Interviewer: The target is a DUF559 domain-containing protein from Subtercola: MSAWIQLGSVAGLDELIAMGDAAVFRPRYPKRGDARPFADLDGLRVRVNEFRGRGKRRLAAALDLVREGVESPMETALRLLLIRDGLPEPEVNVDIRTPSGGFAGRADLYYPEFRLIVEYDGEQHRFNREIYAEDQRRIARLIEAGETVQRVRIEGLRSEAPVTLCDVRTALTAAGWRPPNPHRLGSSCR

The starting design is a 63-residue minibinder: MTREERYRREAERLIKEIRKKIKKNDKKPENLLKFLVKLLYFSPPEYFGIIIFFLKILLRMIR

Here is the predicted structure of the unmutated complex.
């Protein structure tokens, strides 16, 4: 698979990461004829190491940030937003169980140490009553399981990104996270 | 027409144009196009904007 490598000379870092995430994604419930994943992380690493062309450094940097289990570029963007502010790296695509052992829901991004879910809230939830109701029941199950849920809309990835970062940092610190440099607040909440 | 439907039509138009311009036996643009087509077919609609971005780049690369 050299197609992703070819993008290295023409794509920005974030586009490479998002496309890498898409290339290595393995669906839990494949559709008929589903060809995914199109690549794996180890295979991409070998190809980047062997590559001697323009964009090799950007490809290597992107691959360091490519993760399995990412279902959309919005999940990629949200993960990168958090990491670049100095917050810990969350786990991706995690199943959450109720205390009784039943399935509560799947988290886009998850901090297991702090029981914090951070997830992107797409616009389709606002436009369909049944989807909205199902999502609310899922959130209720997650809260009942002891999780905190931080939801992020598109504005929270763009003009309201500082609010997103403040909310997540506040939730992490309330759950016991201690910043590695307490004199540097990242995107200050205050 | 929804934004998803507009993106899909735009991507399909770009794919047709790229196929017309790819030189016989030029494997690099063929392989990249195949990858982008697979992503378009299997990926959620949230990827369509990025796929279109790269289809436009591919079209410029092959003139």
């Amino acid at each position: 698979m050299s197609a992703w490598i070819q993008l290295g000379s023409v794509a920005g870092l974030d586009e490479l990461i998002a496309m890498g995430d898409a290339a290595v994604f393995r669906p839990r419930y494949p559709k008929r004829g589903d060809a995914r994943p199109f690549a794996d992380l180890d295979g991409l690493r070998v190809r980047v190491n062997e590559f001697r062309g323009r964009g090799k450094r950007r490809l290597a940097a992107a691959l360091d940030l490519v993760r399995e289990g990412v279902e959309s570029p919005m999940e990629t963007a949200l993960r990168l937003l958090l990491i670049r502010d100095g917050l810990p790296e969350p786990e991706v695509n995690v199943d959450i169980r109720t205390p009784s052992g039943g399935f509560a829901g799947r988290a886009d991004l998850y901090y297991p140490e702090f029981r914090l879910i951070v997830e992107y809230d797409g616009e389709q939830h606002r436009f369909n009553r049944e989807i909205y109701a199902e999502d609310q029941r899922r959130i209720a199950r997650l809260i009942e399981a002891g999780e905190t849920v931080q939801r992020v809309r598109i504005e929270g990835l763009r003009s309201e990104a500082p609010v997103t970062l403040c909310d997540v940092r506040t939730a992490l610190t309330a759950a016991g996270w201690r910043p590695p440099n307490p004199h540097r607040l990242g995107s200050s909440c205050r | 027409m929804t934004r998803e439907e507009r993106y899909r039509r735009e991507a399909e138009r770009l794919i047709k144009e790229i196929r017309k311009k790819i030189k016989k036996n030029d494997k690099k643009p063929e392989n990249l196009l195949k990858f982008l087509v697979k992503l378009l077919y299997f990926s959620p609609p949230e990827y369509f904007g990025i796929i279109i971005f790269f289809l436009k780049i591919l079209l410029r690369m092959i003139r």

How does it sit?

Designer: Every structure and outcome here is predicted rather than measured. On the binder's second helix, L32 meets target A3 and L7, while F35, K38, L39 and F42 gather around target F38. On the third helix, Y47 lies against target A22, S72 and P73, and I50 and F54 cover target M19.

Interviewer: With that as the parent, what do F35M and F42H do in the second helix?

Designer: They are predicted to be strongly deleterious. Binder residue 35 leaves target M1, A3, A23 and F38 for L7 and V10. Binder F42 lines the target's G33–R36 loop, but H42 finds no stable partner. The pose shifts, suggesting that one or both phenylalanines help seat the binder.

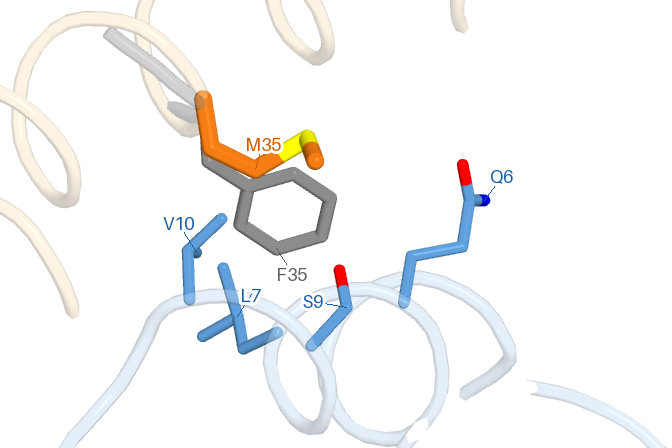
F35M by target Q6, L7 and V10, with the old binder overlaid on the new pose (old side chain gray, new orange, target blue). Each close-up shows one of several predicted models, with close polar atoms joined by dashes; the discussion ignores those that don't recur across predictions.

Interviewer: What about L32I with F42E?

Designer: The predicted effect is negative. Binder I32 adds target Q6 to its neighbours. Binder E42 still touches target F38 but gives up its other loop packing and brings a negative charge near target D34, which may repel it.

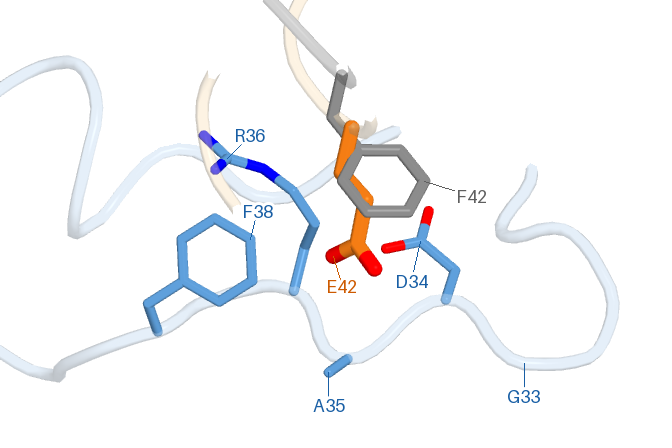
F42E beside target G33, D34, A35, R36 and F38.

Interviewer: And L32V with Y47N?

Designer: That mutant is much less likely to bind, by the model. Binder V32 also reaches target Q6. Binder N47 hydrogen-bonds to the backbone of target E71 but loses A22 and S72, so a polar bond may be poor compensation for the ring's surface.

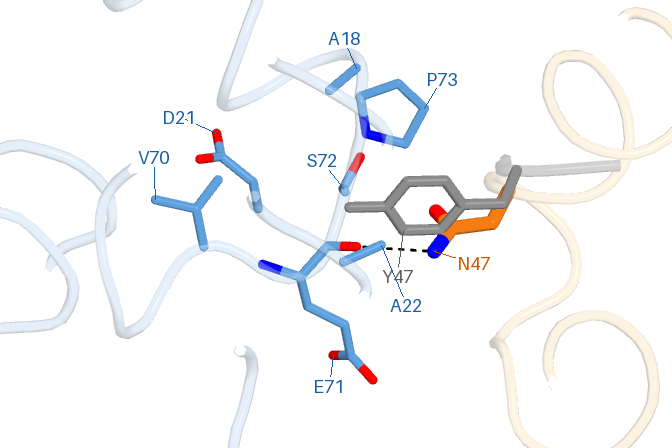
Y47N among target A22, E71, S72 and P73.

Interviewer: How do K38Q and Y47K fare?

Designer: Their predicted effect is strongly negative. In the parent, K38 rests on target F38 and Y47 beside target P73. The mutant cannot be placed reliably, leaving no new contacts to explain the result.

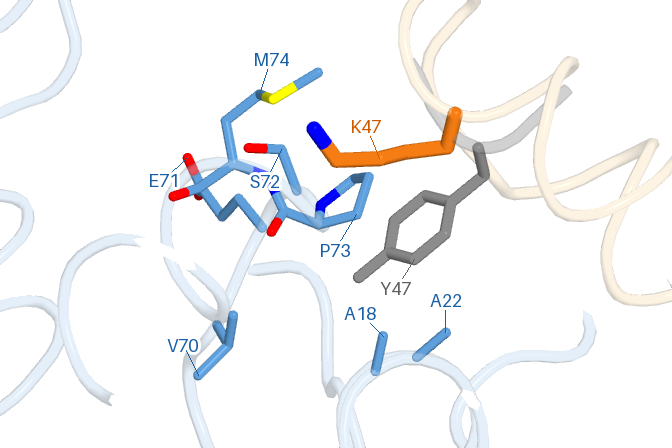
Y47K overlaid on the parent's pose, near target A22, S72 and P73.

Interviewer: Suppose the binder takes K28W and E46Q, one on each contacting helix.

Designer: The model makes binding far less likely. The parent's K28 backbone bonds to target Q6, and its E46 touches target P73. Again no dependable pose emerges, so the cause stays open.

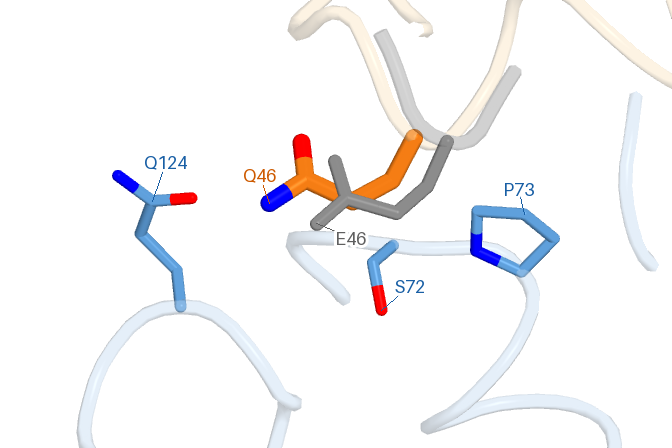
E46Q with target S72, P73 and Q124.

Interviewer: What happens with I50L and F53Y in the third helix?

Designer: The pair is predicted to be beneficial, and this mutant becomes the parent. Binder L50 keeps target M19 and trades P73 for E15 and A18. Where F53 only grazes target E15, Y53 rests against it and bonds to the backbone of target G12, plausibly through its added hydroxyl. Binder Y47 and F42 also gain hydrogen bonds, to target S72 and K31 respectively. Either mutation could be responsible.

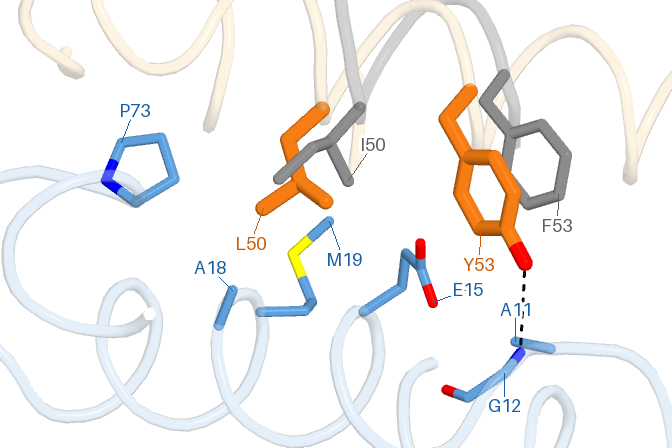
I50L and F53Y facing target G12, E15, A18, M19 and P73.

Interviewer: And E46D with Y47R, on the same helix?

Designer: They are predicted to be highly deleterious. Binder residue 46 touches target S72 either way. Binder R47 bonds to the backbone of target V70 and E71 instead of S72, but sits near target R36. Repulsion between the arginines, or loss of the ring, may outweigh those bonds.

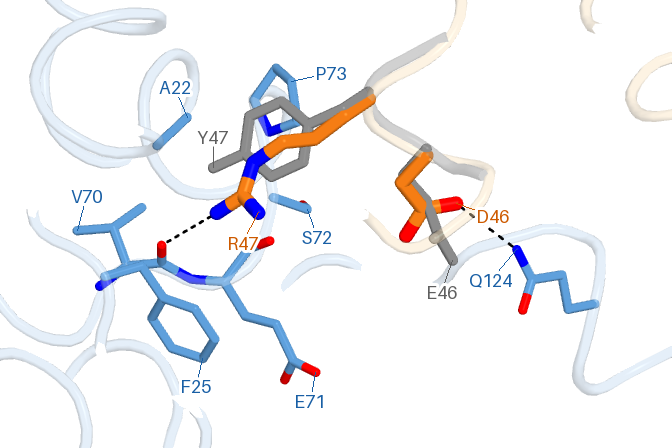
Y47R and E46D near target A22, V70, E71, S72 and P73.

Interviewer: What about R3H, in the first helix, with L50A?

Designer: Binding becomes much less likely, by the model. Binder R3 forms a salt bridge with target E123, whereas H3 has no lasting contact. Binder A50 only brushes target M19, probably too short to fill leucine's space. Both losses could matter.

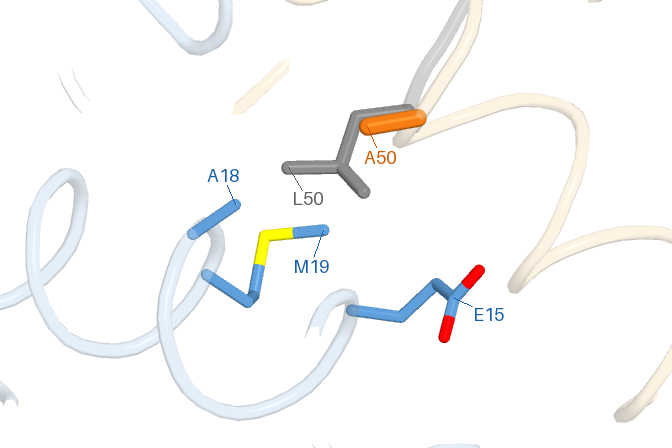
L50A opposite target E15, A18 and M19.

Interviewer: How does L32I do alongside L39V?

Designer: The predicted effect is positive, and both carry forward into the parent. Binder I32 adds target Q6 to A3 and L7, while the smaller V39 retains target M19 and F38. Binder N31 gains a hydrogen bond to target Q6, although F42 loses its bond to target K31. The second helix may settle better with these beta-branched side chains.

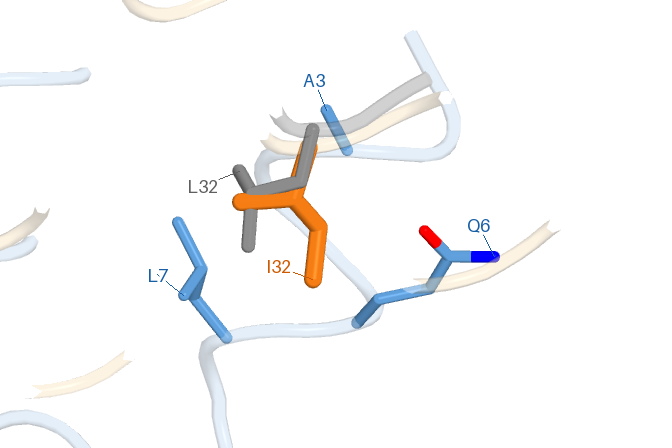
L32I against target A3, Q6 and L7.

Interviewer: Staying on that helix, what of N31L and F35L?

Designer: The predicted effect is sharply negative. Binder N31's hydrogen bonds to target S2 and Q6 give way to a leucine contact with target V10. Binder residue 35 moves from target A3, M19, A23 and F38 to Q6, L7 and V10. As with F35M, losing this ring accompanies a changed pose.

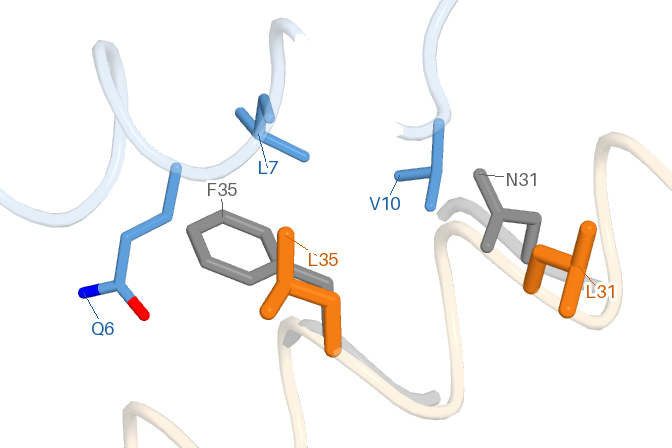
F35L and N31L by target Q6, L7 and V10, with the old binder overlaid on the new pose.

Interviewer: What if K28N comes with the reversal I32L?

Designer: That is predicted to be deleterious. Binder N28 gains a backbone bond to target Q6, but L32 no longer touches that glutamine and N31 loses its bond to it. This fits a role for isoleucine in positioning the helix, without isolating it.

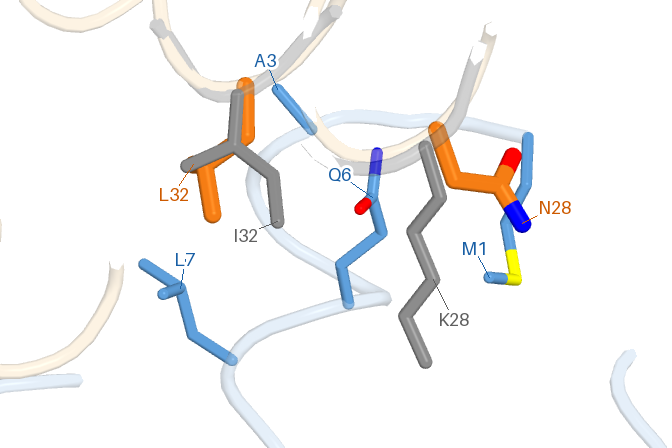
I32L and K28N beside target A3, Q6 and L7.

Interviewer: And K38Q with F54Q?

Designer: The mutant is less likely to bind, by the model. Binder Q38 stays against target F38. Binder F54 nestles among target L7, A11, E15, L16 and M19, whereas Q54 merely skims that area. A polar amide seems ill suited to this largely hydrophobic patch.

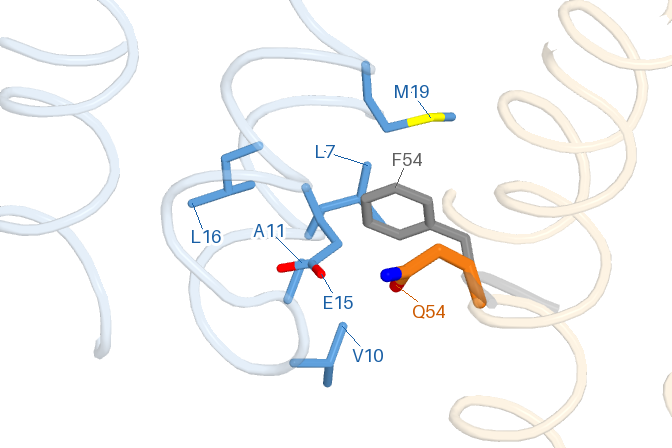
F54Q among target L7, A11, E15, L16 and M19.

Interviewer: What comes of P44I, in the binder's loop, with L50Y?

Designer: Together they have a negative predicted effect. Binder I44 meets target S72, replacing proline's faint contacts with target R36 and E71. Binder Y50 swaps target M19 for P73, and the bond from binder Y47 to target S72 disappears. Tyrosine may be too bulky here, or the loop may need proline's rigidity.

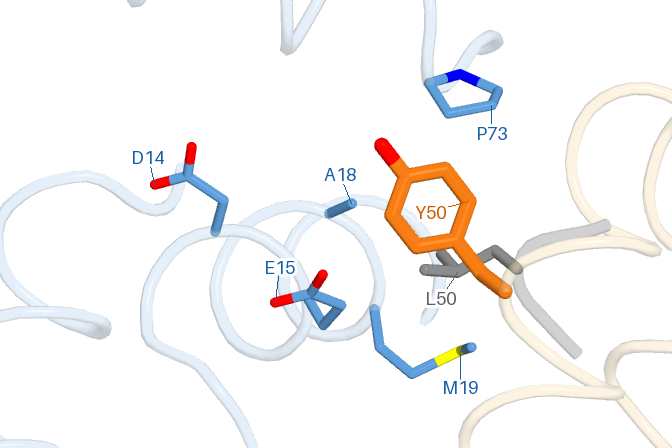
L50Y near target E15, A18, M19 and P73.

Interviewer: How about V39P and F54Y?

Designer: They are predicted to be severely deleterious. Both parent residues touch target M19, but the mutant has no trustworthy placement to compare. Proline could disrupt the second helix, and tyrosine could bury an unpaired hydroxyl, though both ideas rest on chemistry alone.

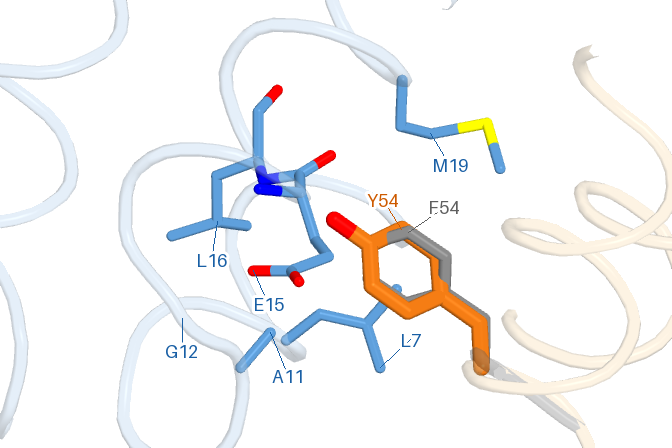
F54Y overlaid on the parent's pose, among target L7, A11, E15, L16 and M19.

Interviewer: And K28I with N31H?

Designer: That pair is predicted to be neutral, so the parent stays. Binder I28 touches target Q6, as lysine does. Binder H31 keeps the bond to target S2, loses the one to Q6 and leans on S2 and A3, perhaps an even trade.

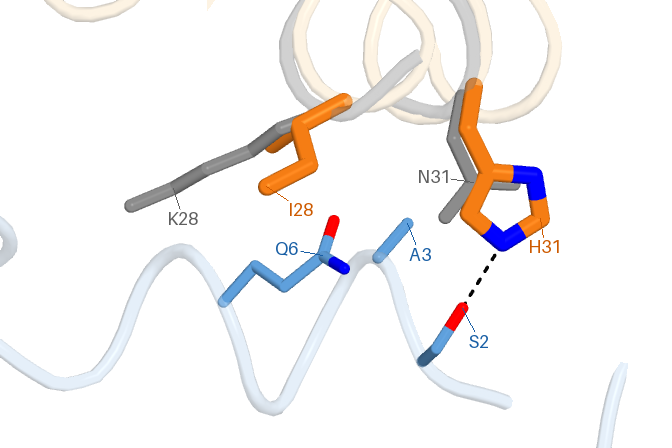
N31H and K28I alongside target S2, A3 and Q6.

Interviewer: Which design comes out best overall?

Designer: The one carrying L32I, L39V, I50L and F53Y. By the model, it is far more likely to bind than the start, and its interface is confidently predicted: MTREERYRREAERLIKEIRKKIKKNDKKPENILKFLVKVLYFSPPEYFGLIIYFLKILLRMIR

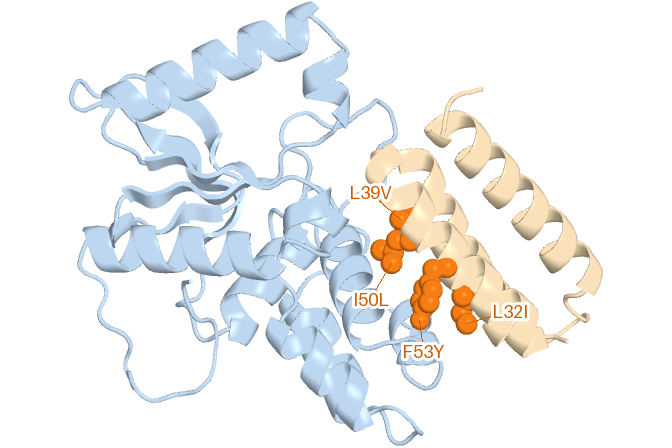
The final complex, with the target pale blue, the binder pale orange and the side chains from L32I, L39V, I50L and F53Y as orange spheres.

Interviewer: So what does this target want from a binder?

Designer: The mutations come in pairs, so single-position preferences are inferences. The predictions favor a hydrophobic face over target L7, M19 and F38, with phenylalanines at binder positions 35 and 54 and aliphatic I32, V39 and L50. Around it, they favor binder F42 along the target's G33–R36 loop, and tyrosines at 47 and 53 that both pack and bond to target backbone. Binder position 31 appears to suit a hydrogen-bonding side chain.

They disfavor replacing those rings with smaller or more polar groups, putting alanine or tyrosine at binder 50, and introducing proline into the second helix. They also argue against like charges, namely an acid at binder 42 near target D34 or a base at binder 47 near target R36.